Our starting design is a 63-residue minibinder, and its target is azurin, a bacterial copper protein. Every structure and every binding outcome we discuss comes from computation, with nothing measured.

Target sequence: MKATSTIFRNMTSATLLGLGLFVASQASANECELKIAATDAMQFDTKELSVPATCKEVTLTLTHTGTLPKAAMGHNWVLTKAADMSAVATDGMGAGADAAYVKAGDSRVIAHTGLVGGGESTSVTFSTAGMSPTEAYQFFCSFPGHRAIMQGSFKLKG

Starting design: QNMSKEEREKEIKAYKEGIRILEEYLEILENSNPDDPETQQDIAGLRWRIAFLKKELEKLEKQ

The predicted pose of the binder on its target:
Amino acid sequence: MKATSTIFRNMTSATLLGLGLFVASQASANECELKIAATDAMQFDTKELSVPATCKEVTLTLTHTGTLPKAAMGHNWVLTKAADMSAVATDGMGAGADAAYVKAGDSRVIAHTGLVGGGESTSVTFSTAGMSPTEAYQFFCSFPGHRAIMQGSFKLKG
Amino acid sequence: QNMSKEEREKEIKAYKEGIRILEEYLEILENSNPDDPETQQDIAGLRWRIAFLKKELEKLEKQ
């Protein structure tokens, strides 16, 4: 009468389940990185910035391409909802240069850089978690008097 | 801390150029819609900055 012998190779199925250590929506780092220049002519080099709505974080690099010192022609980059820009800029004037002309703890500020003078660069990295593709955002320089000229739109594209 | 003569002269030139640029933009705003409260705030900010730079320039030129 038949002897039953079963020898099975165990397949290492656990290693092939594709457990995706994958952070799923990896937007390319390059498309979530922005560069903007600011000049001695009191100008940003663009009026529009955008990143894909899939970006979870954005890194913005501001470069001052001029030669004038920070005290004479300092620049920063401040991101708010469009509706908040004017009030943030006004309150920022009172905050002073050491605060980069941004009121400390201002919850209307999504992100801001420090101040730069000619030949300097600075960066800020910020989360998009509270942002929406349907919201209007503005970026601007909060250095006193610069906002009128130095502003533009920011958009999540998606 | 002592600024060299060359650094002081460079700083004087930078302050003069910064003032010139700000005065150009101030004129543009004053000839725009000056009754707008946001335009008024921007004008006030530019005037304050120009006055500050003129004071600093005056100090630099007197050395």
């Amino acid at each position: 009468m038949k002897a039953t012998s079963t020898i099975f190779r165990n397949m290492t199925s656990a290693t092939l389940l594709g457990l995706g250590l994958f952070v799923a929506s990896q937007a390319s780092a390059n498309e979530c990185e922005l560069k903007i220049a600011a000049t001695d002519a009191m100008q940003f080099d663009t009026k529009e910035l955008s990143v894909p709505a899939t970006c979870k974080e954005v890194t913005l690099t501001l470069t001052h391409t001029g030669t004038l010192p920070k005290a004479a022609m300092g620049h920063n980059w401040v991101l708010t909802k469009a509706a908040d820009m004017s009030a943030v800029a006004t309150d920022g004037m009172g905050a002073g240069a050491d605060a980069a002309y941004v009121k400390a703890g201002d919850s209307r500020v999504i992100a801001h850089t420090g101040l730069v003078g000619g030949g300097e660069s600075t960066s800020v990295t910020f989360s998009t978690a509270g942002m929406s593709p349907t919201e209007a955002y503005q970026f601007f320089c909060s250095f006193p008097g610069h906002r009128a000229i130095m502003q533009g739109s920011f958009k999540l594209k998606g | 801390q002592n600024m060299s003569k060359e650094e002081r002269e460079k700083e004087i030139k930078a302050y003069k150029e910064g003032i010139r640029i700000l005065e150009e933009y101030l004129e543009i705003l004053e000839n725009s819609n000056p009754d707008d409260p946001e335009t008024q705030q921007d004008i006030a900010g530019l005037r304050w900055r120009i006055a500050f730079l003129k004071k600093e320039l005056e100090k630099l030129e007197k050395q």

The binder lays two helices against azurin. From helix 1, Tyr25 packs against the target's Met42 and Ile149 and hydrogen-bonds to Gln43 and the backbone of Ala41. From helix 2, Asp42 forms a salt bridge with the target's Arg147, while Leu46, Arg49 and Leu53 meet Gly145, Phe143 and Ala72, respectively.

We compare each variant with the reference, the best design so far, which at first is this one. Edited residues always belong to the binder, and the partners they touch belong to azurin.

## Variant 1: Gly18Lys

We begin on helix 1 with Gly18Lys, where the glycine only grazes azurin's Leu68 and Met73. The edit is predicted to diminish binding. The variant has no reliable pose, but a long, charged side chain plausibly fits poorly beside these nonpolar residues.

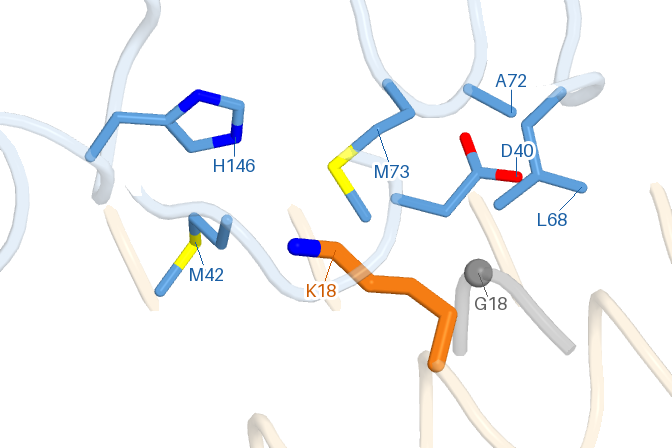
Gly18Lys near the target's Leu68 and Met73, with the old side chain in gray, the new one in orange and target residues in blue. Here and below, any dashes link polar atoms that lie close in one sampled model; the text goes by what most predictions agree on, which may be fewer bonds.

## Variant 2: Asp42Asn

Asp42, on helix 2, pairs with the target's Arg147 and rests against Ala148. With Asp42Asn, predicted binding diminishes, and the binder's placement is uncertain. Asparagine keeps roughly the same shape without the charge, which suggests that the salt bridge matters.

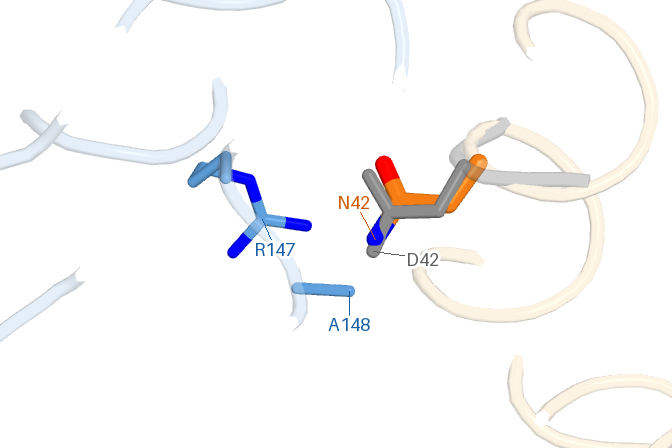
Asp42Asn, overlaid on the reference pose, beside the target's Arg147 and Ala148.

## Variant 3: Leu53Trp

Farther along helix 2, Leu53Trp replaces a leucine that packs against azurin's Ala72. This variant is predicted to diminish binding. We have no dependable pose, though tryptophan's double ring may be too bulky here.

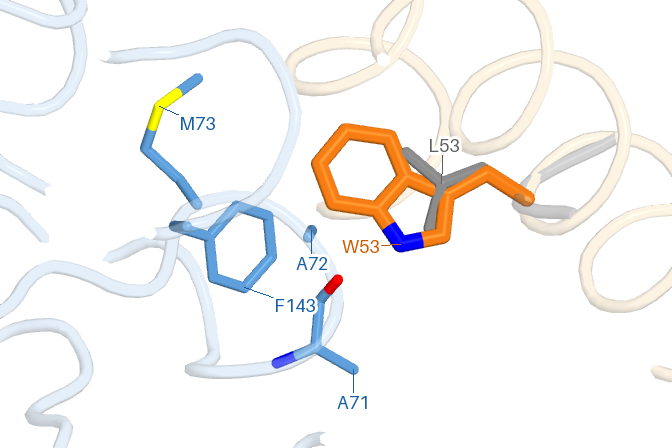
Leu53Trp, superimposed on the reference pose, with the target's Ala71, Ala72, Met73 and Phe143.

## Variant 4: Glu11Ser

Glu11Ser shortens a helix 1 residue that has no lasting contact with azurin. Predicted binding stays about the same. The pose is unresolved, but the glutamate probably contributes little to the interface. We keep the reference.

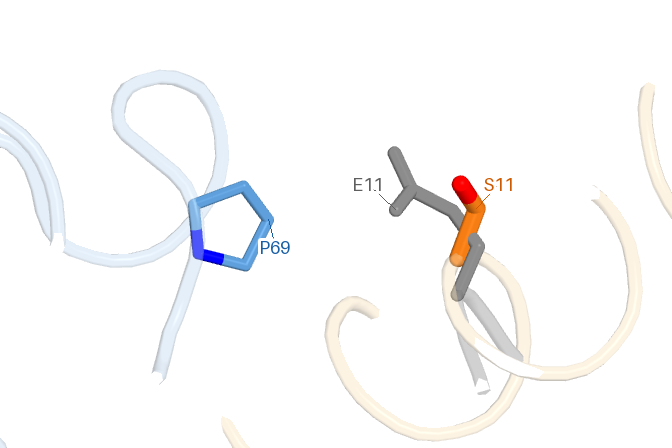
Glu11Ser with the target's Pro69.

## Variant 5: Tyr15Glu

One turn along, Tyr15 brushes the target's Pro69, Ala71 and Ala72. The edit Tyr15Glu is expected to diminish binding. No trustworthy pose emerges, so we can only infer that this nonpolar patch suits an aromatic ring better than a carboxylate.

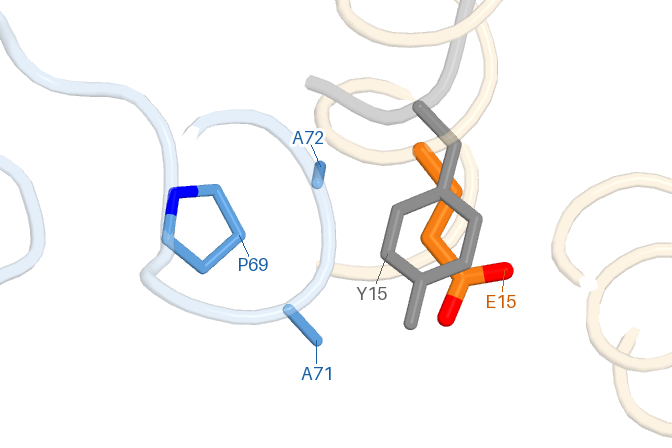
Tyr15Glu beside the target's Pro69, Ala71 and Ala72.

## Variant 6: Glu38Ser

Back on helix 2, Glu38Ser alters a residue that both touches and hydrogen-bonds to azurin's Ser86. The prediction is diminished binding, with no clear placement. Serine may be too short to reach that partner, and it also gives up a negative charge near the target's Arg147.

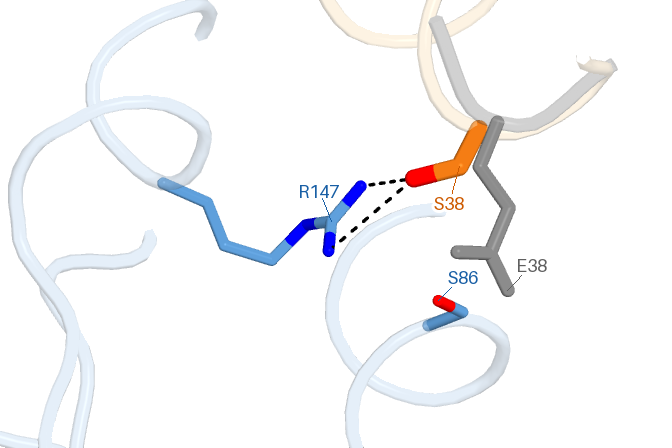
Glu38Ser with the target's Ser86 and Arg147.

## Variant 7: Leu53Tyr

Leu53Tyr returns us to the leucine resting on the target's Ala72. Tyrosine is predicted to diminish binding, and its contacts cannot be assigned. It is smaller than tryptophan, but its rigid ring or polar hydroxyl could still be awkward here.

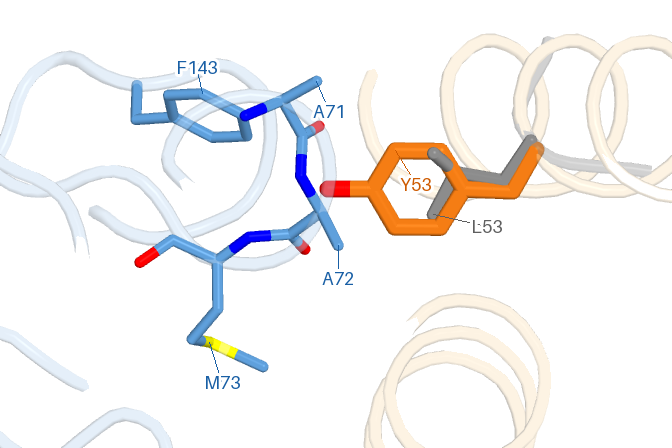
Leu53Tyr, placed on the reference pose, near the target's Ala71, Ala72, Met73 and Phe143.

## Variant 8: Leu53Phe

Leu53Phe offers the same Ala72 contact a ring with no polar group. Computed binding diminishes, again without a settled pose. Since all three aromatics fare worse than leucine, size or shape is a likelier explanation than polarity.

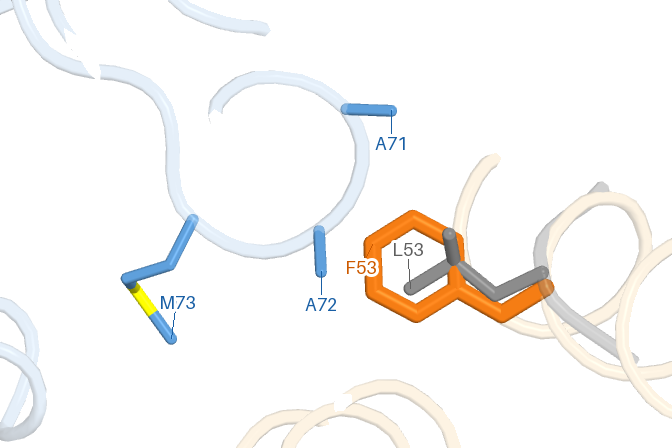
Leu53Phe, overlaid on the reference pose, with the target's Ala71, Ala72 and Met73.

## Variant 9: Arg49Gln

Arg49, on helix 2, hydrogen-bonds to azurin's Tyr101 and lies against Phe143. The edit Arg49Gln is predicted to boost binding greatly.

Glutamine keeps the Phe143 contact and trades the Tyr101 bond for hydrogen bonds to His146 and the backbone of Ala72. Elsewhere, the binder's Leu22 now packs against the target's Met73. An amide can both donate and accept hydrogen bonds, and this shorter, neutral side chain probably lets the binder seat more snugly. This variant becomes the reference.

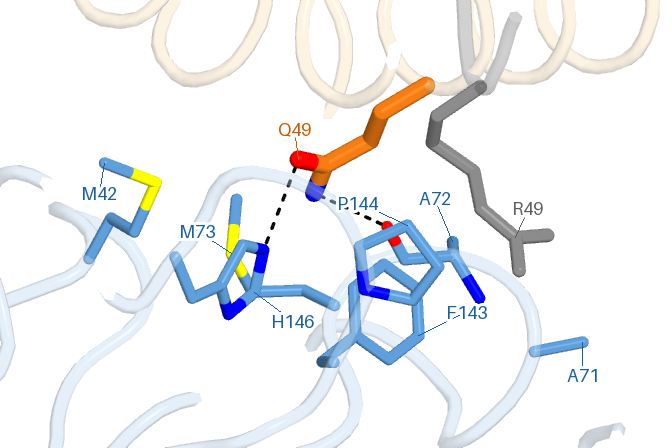
Arg49Gln among target residues including Ala72, Met73, Phe143 and His146.

## Variant 10: Lys10Phe

With Gln49 carried forward, we come to Lys10Phe, at a helix 1 position with no stable target contact. Predicted binding diminishes sharply, and the pose is uncertain. The contacts do not explain this result.

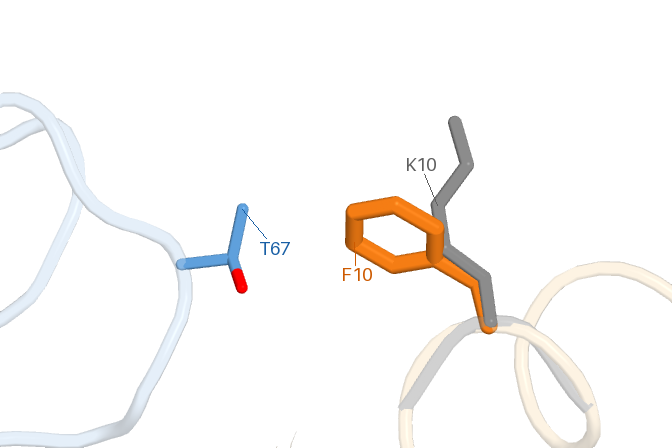
Lys10Phe, superimposed on the reference pose, with the target's Thr67.

## Variant 11: Gly18Lys

Now Gly18Lys is applied to the current reference, where the glycine has no persistent contact with azurin. It is predicted to diminish binding greatly, and no reliable placement results. Taken with the earlier test, this suggests that glycine leaves room the target needs, even when it touches little itself.

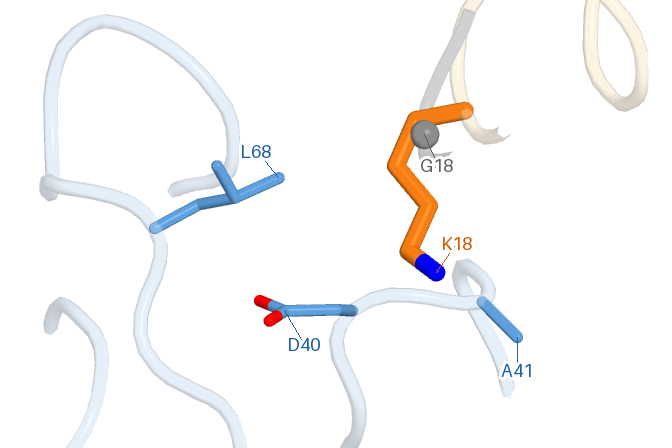
Gly18Lys near the target's Asp40, Ala41 and Leu68.

## Variant 12: Glu17Ile

Next door is Glu17Ile. The glutamate touches azurin's Leu68 in the starting design but has no regular partner in the reference. The edit leaves predicted binding essentially unchanged. Isoleucine finds no partner either, so its nonpolar surface apparently goes unused. The reference stands.

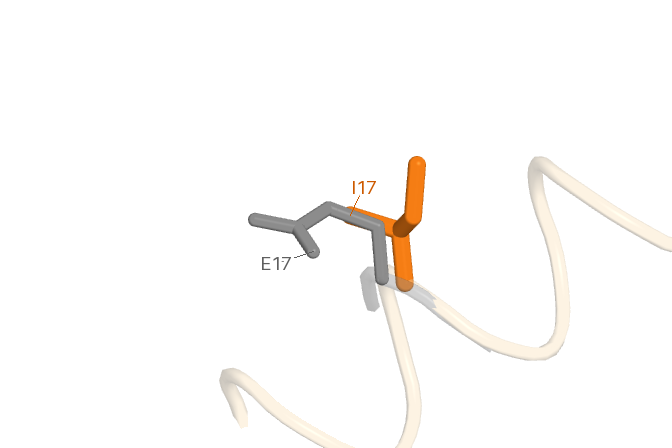
Glu17Ile, with no target residue close enough to be drawn.

## Variant 13: Leu46Ile

Leu46Ile changes the branching of a helix 2 side chain that sits against the target's Met42 and Gly145. The result is diminished predicted binding. Isoleucine keeps Gly145 but loses Met42, and the binder's Glu38 stops packing against Ser86. Branching closer to the backbone probably costs it the reach to that methionine.

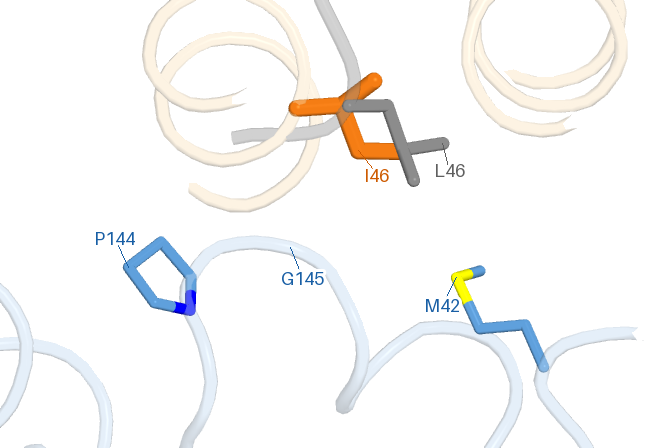
Leu46Ile with the target's Met42, Pro144 and Gly145.

## Variant 14: Gly45Phe

The neighboring Gly45 lightly touches azurin's Met93, Pro144 and Gly145. For Gly45Phe, the computation points to greatly diminished binding. The variant cannot be placed with confidence, but the helix likely passes too close to the target to admit a ring.

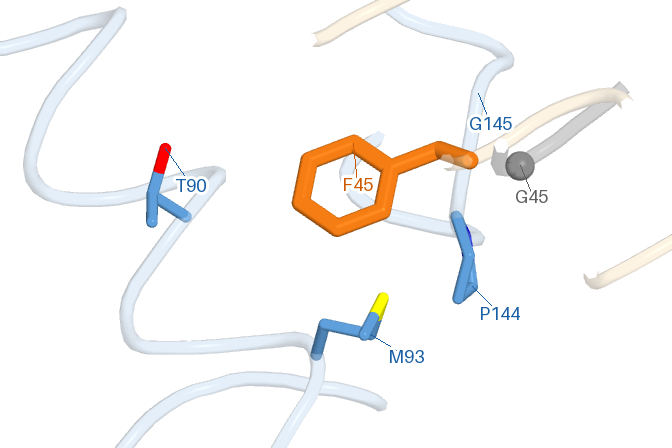
Gly45Phe facing the target's Thr90, Met93, Pro144 and Gly145.

## Variant 15: Gln49Glu

Gln49Glu turns an amide into a carboxylate. The glutamine packs against the target's Phe143 and hydrogen-bonds to His146 and the Ala72 backbone. Glutamate is predicted to diminish binding.

It still meets Phe143, and it both packs against and bonds to His146, but the Ala72 bond is gone. A charged carboxylate cannot donate a hydrogen to a backbone carbonyl, which likely explains the loss. Burying a charge may add to the cost.

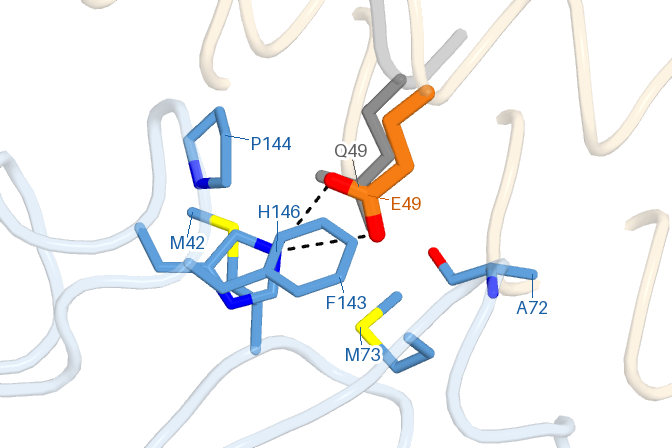
Gln49Glu among target residues including Ala72, Phe143 and His146.

## Variant 16: Ile21Leu

On helix 1, Ile21 touches azurin's Met73 in the starting design but holds no consistent contact in the reference. Ile21Leu is predicted to boost binding.

Leucine packs against the target's Ala41, and the binder's Gln41 gains a contact with Met93. Moving the branch outward probably helps the side chain reach azurin, and leucine also tends to favor a helix. We adopt this variant as the reference.

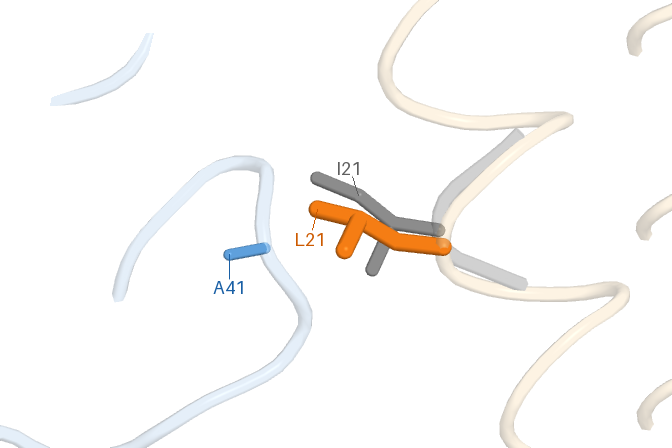
Ile21Leu beside the target's Ala41.

## Variant 17: Gln41Asn

Gln41Asn shortens a helix 2 residue that packs against the target's Thr90 and Met93. Predicted binding hardly moves. Asparagine exchanges that packing for a hydrogen bond to Thr90, and the two effects may roughly cancel. Glutamine stays.

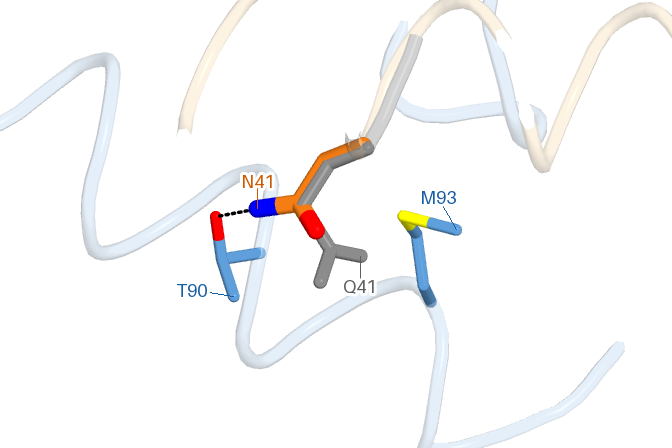
Gln41Asn with the target's Thr90 and Met93.

## The final design

The best design overall carries Arg49Gln and Ile21Leu. Together they are predicted to boost binding greatly over the start, and the interface is modelled with confidence.

Final design: QNMSKEEREKEIKAYKEGIRLLEEYLEILENSNPDDPETQQDIAGLRWQIAFLKKELEKLEKQ

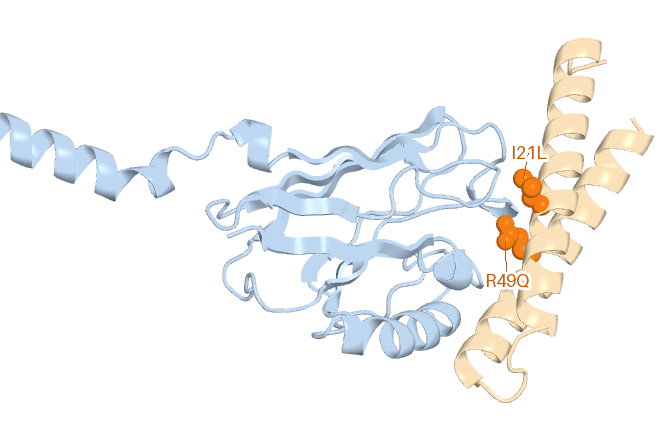
The final complex, with azurin in pale blue, the binder in pale orange and the side chains that differ from the start as orange spheres.

## What azurin wants from a binder

The predictions favor nonpolar packing held in place by a few polar contacts. The clearest preference is for glutamine at binder position 49, a neutral amide that lies against azurin's Phe143 and bonds to both His146 and the Ala72 backbone. They also favor acidic residues at binder positions 38 and 42, both of which pair with the target's Arg147 in the final model.

For packing, leucine is preferred at binder position 21 against Ala41, at 46 against Met42 and Gly145, and at 53 against Ala72. Tyrosine fares better than glutamate at 15, where it ends up against the target's Leu68, Pro69 and Ala72. The binder's Leu22, Tyr25, Trp48 and Phe52 also carry the final interface, though no edit tests them.

The predictions favor keeping glycine at binder positions 18 and 45, and avoiding aromatics at 53, isoleucine at 21 or 46, a charge at 49 and, for unclear reasons, phenylalanine at 10. Positions 11, 17 and 41 appear more forgiving, at least of the edits tried.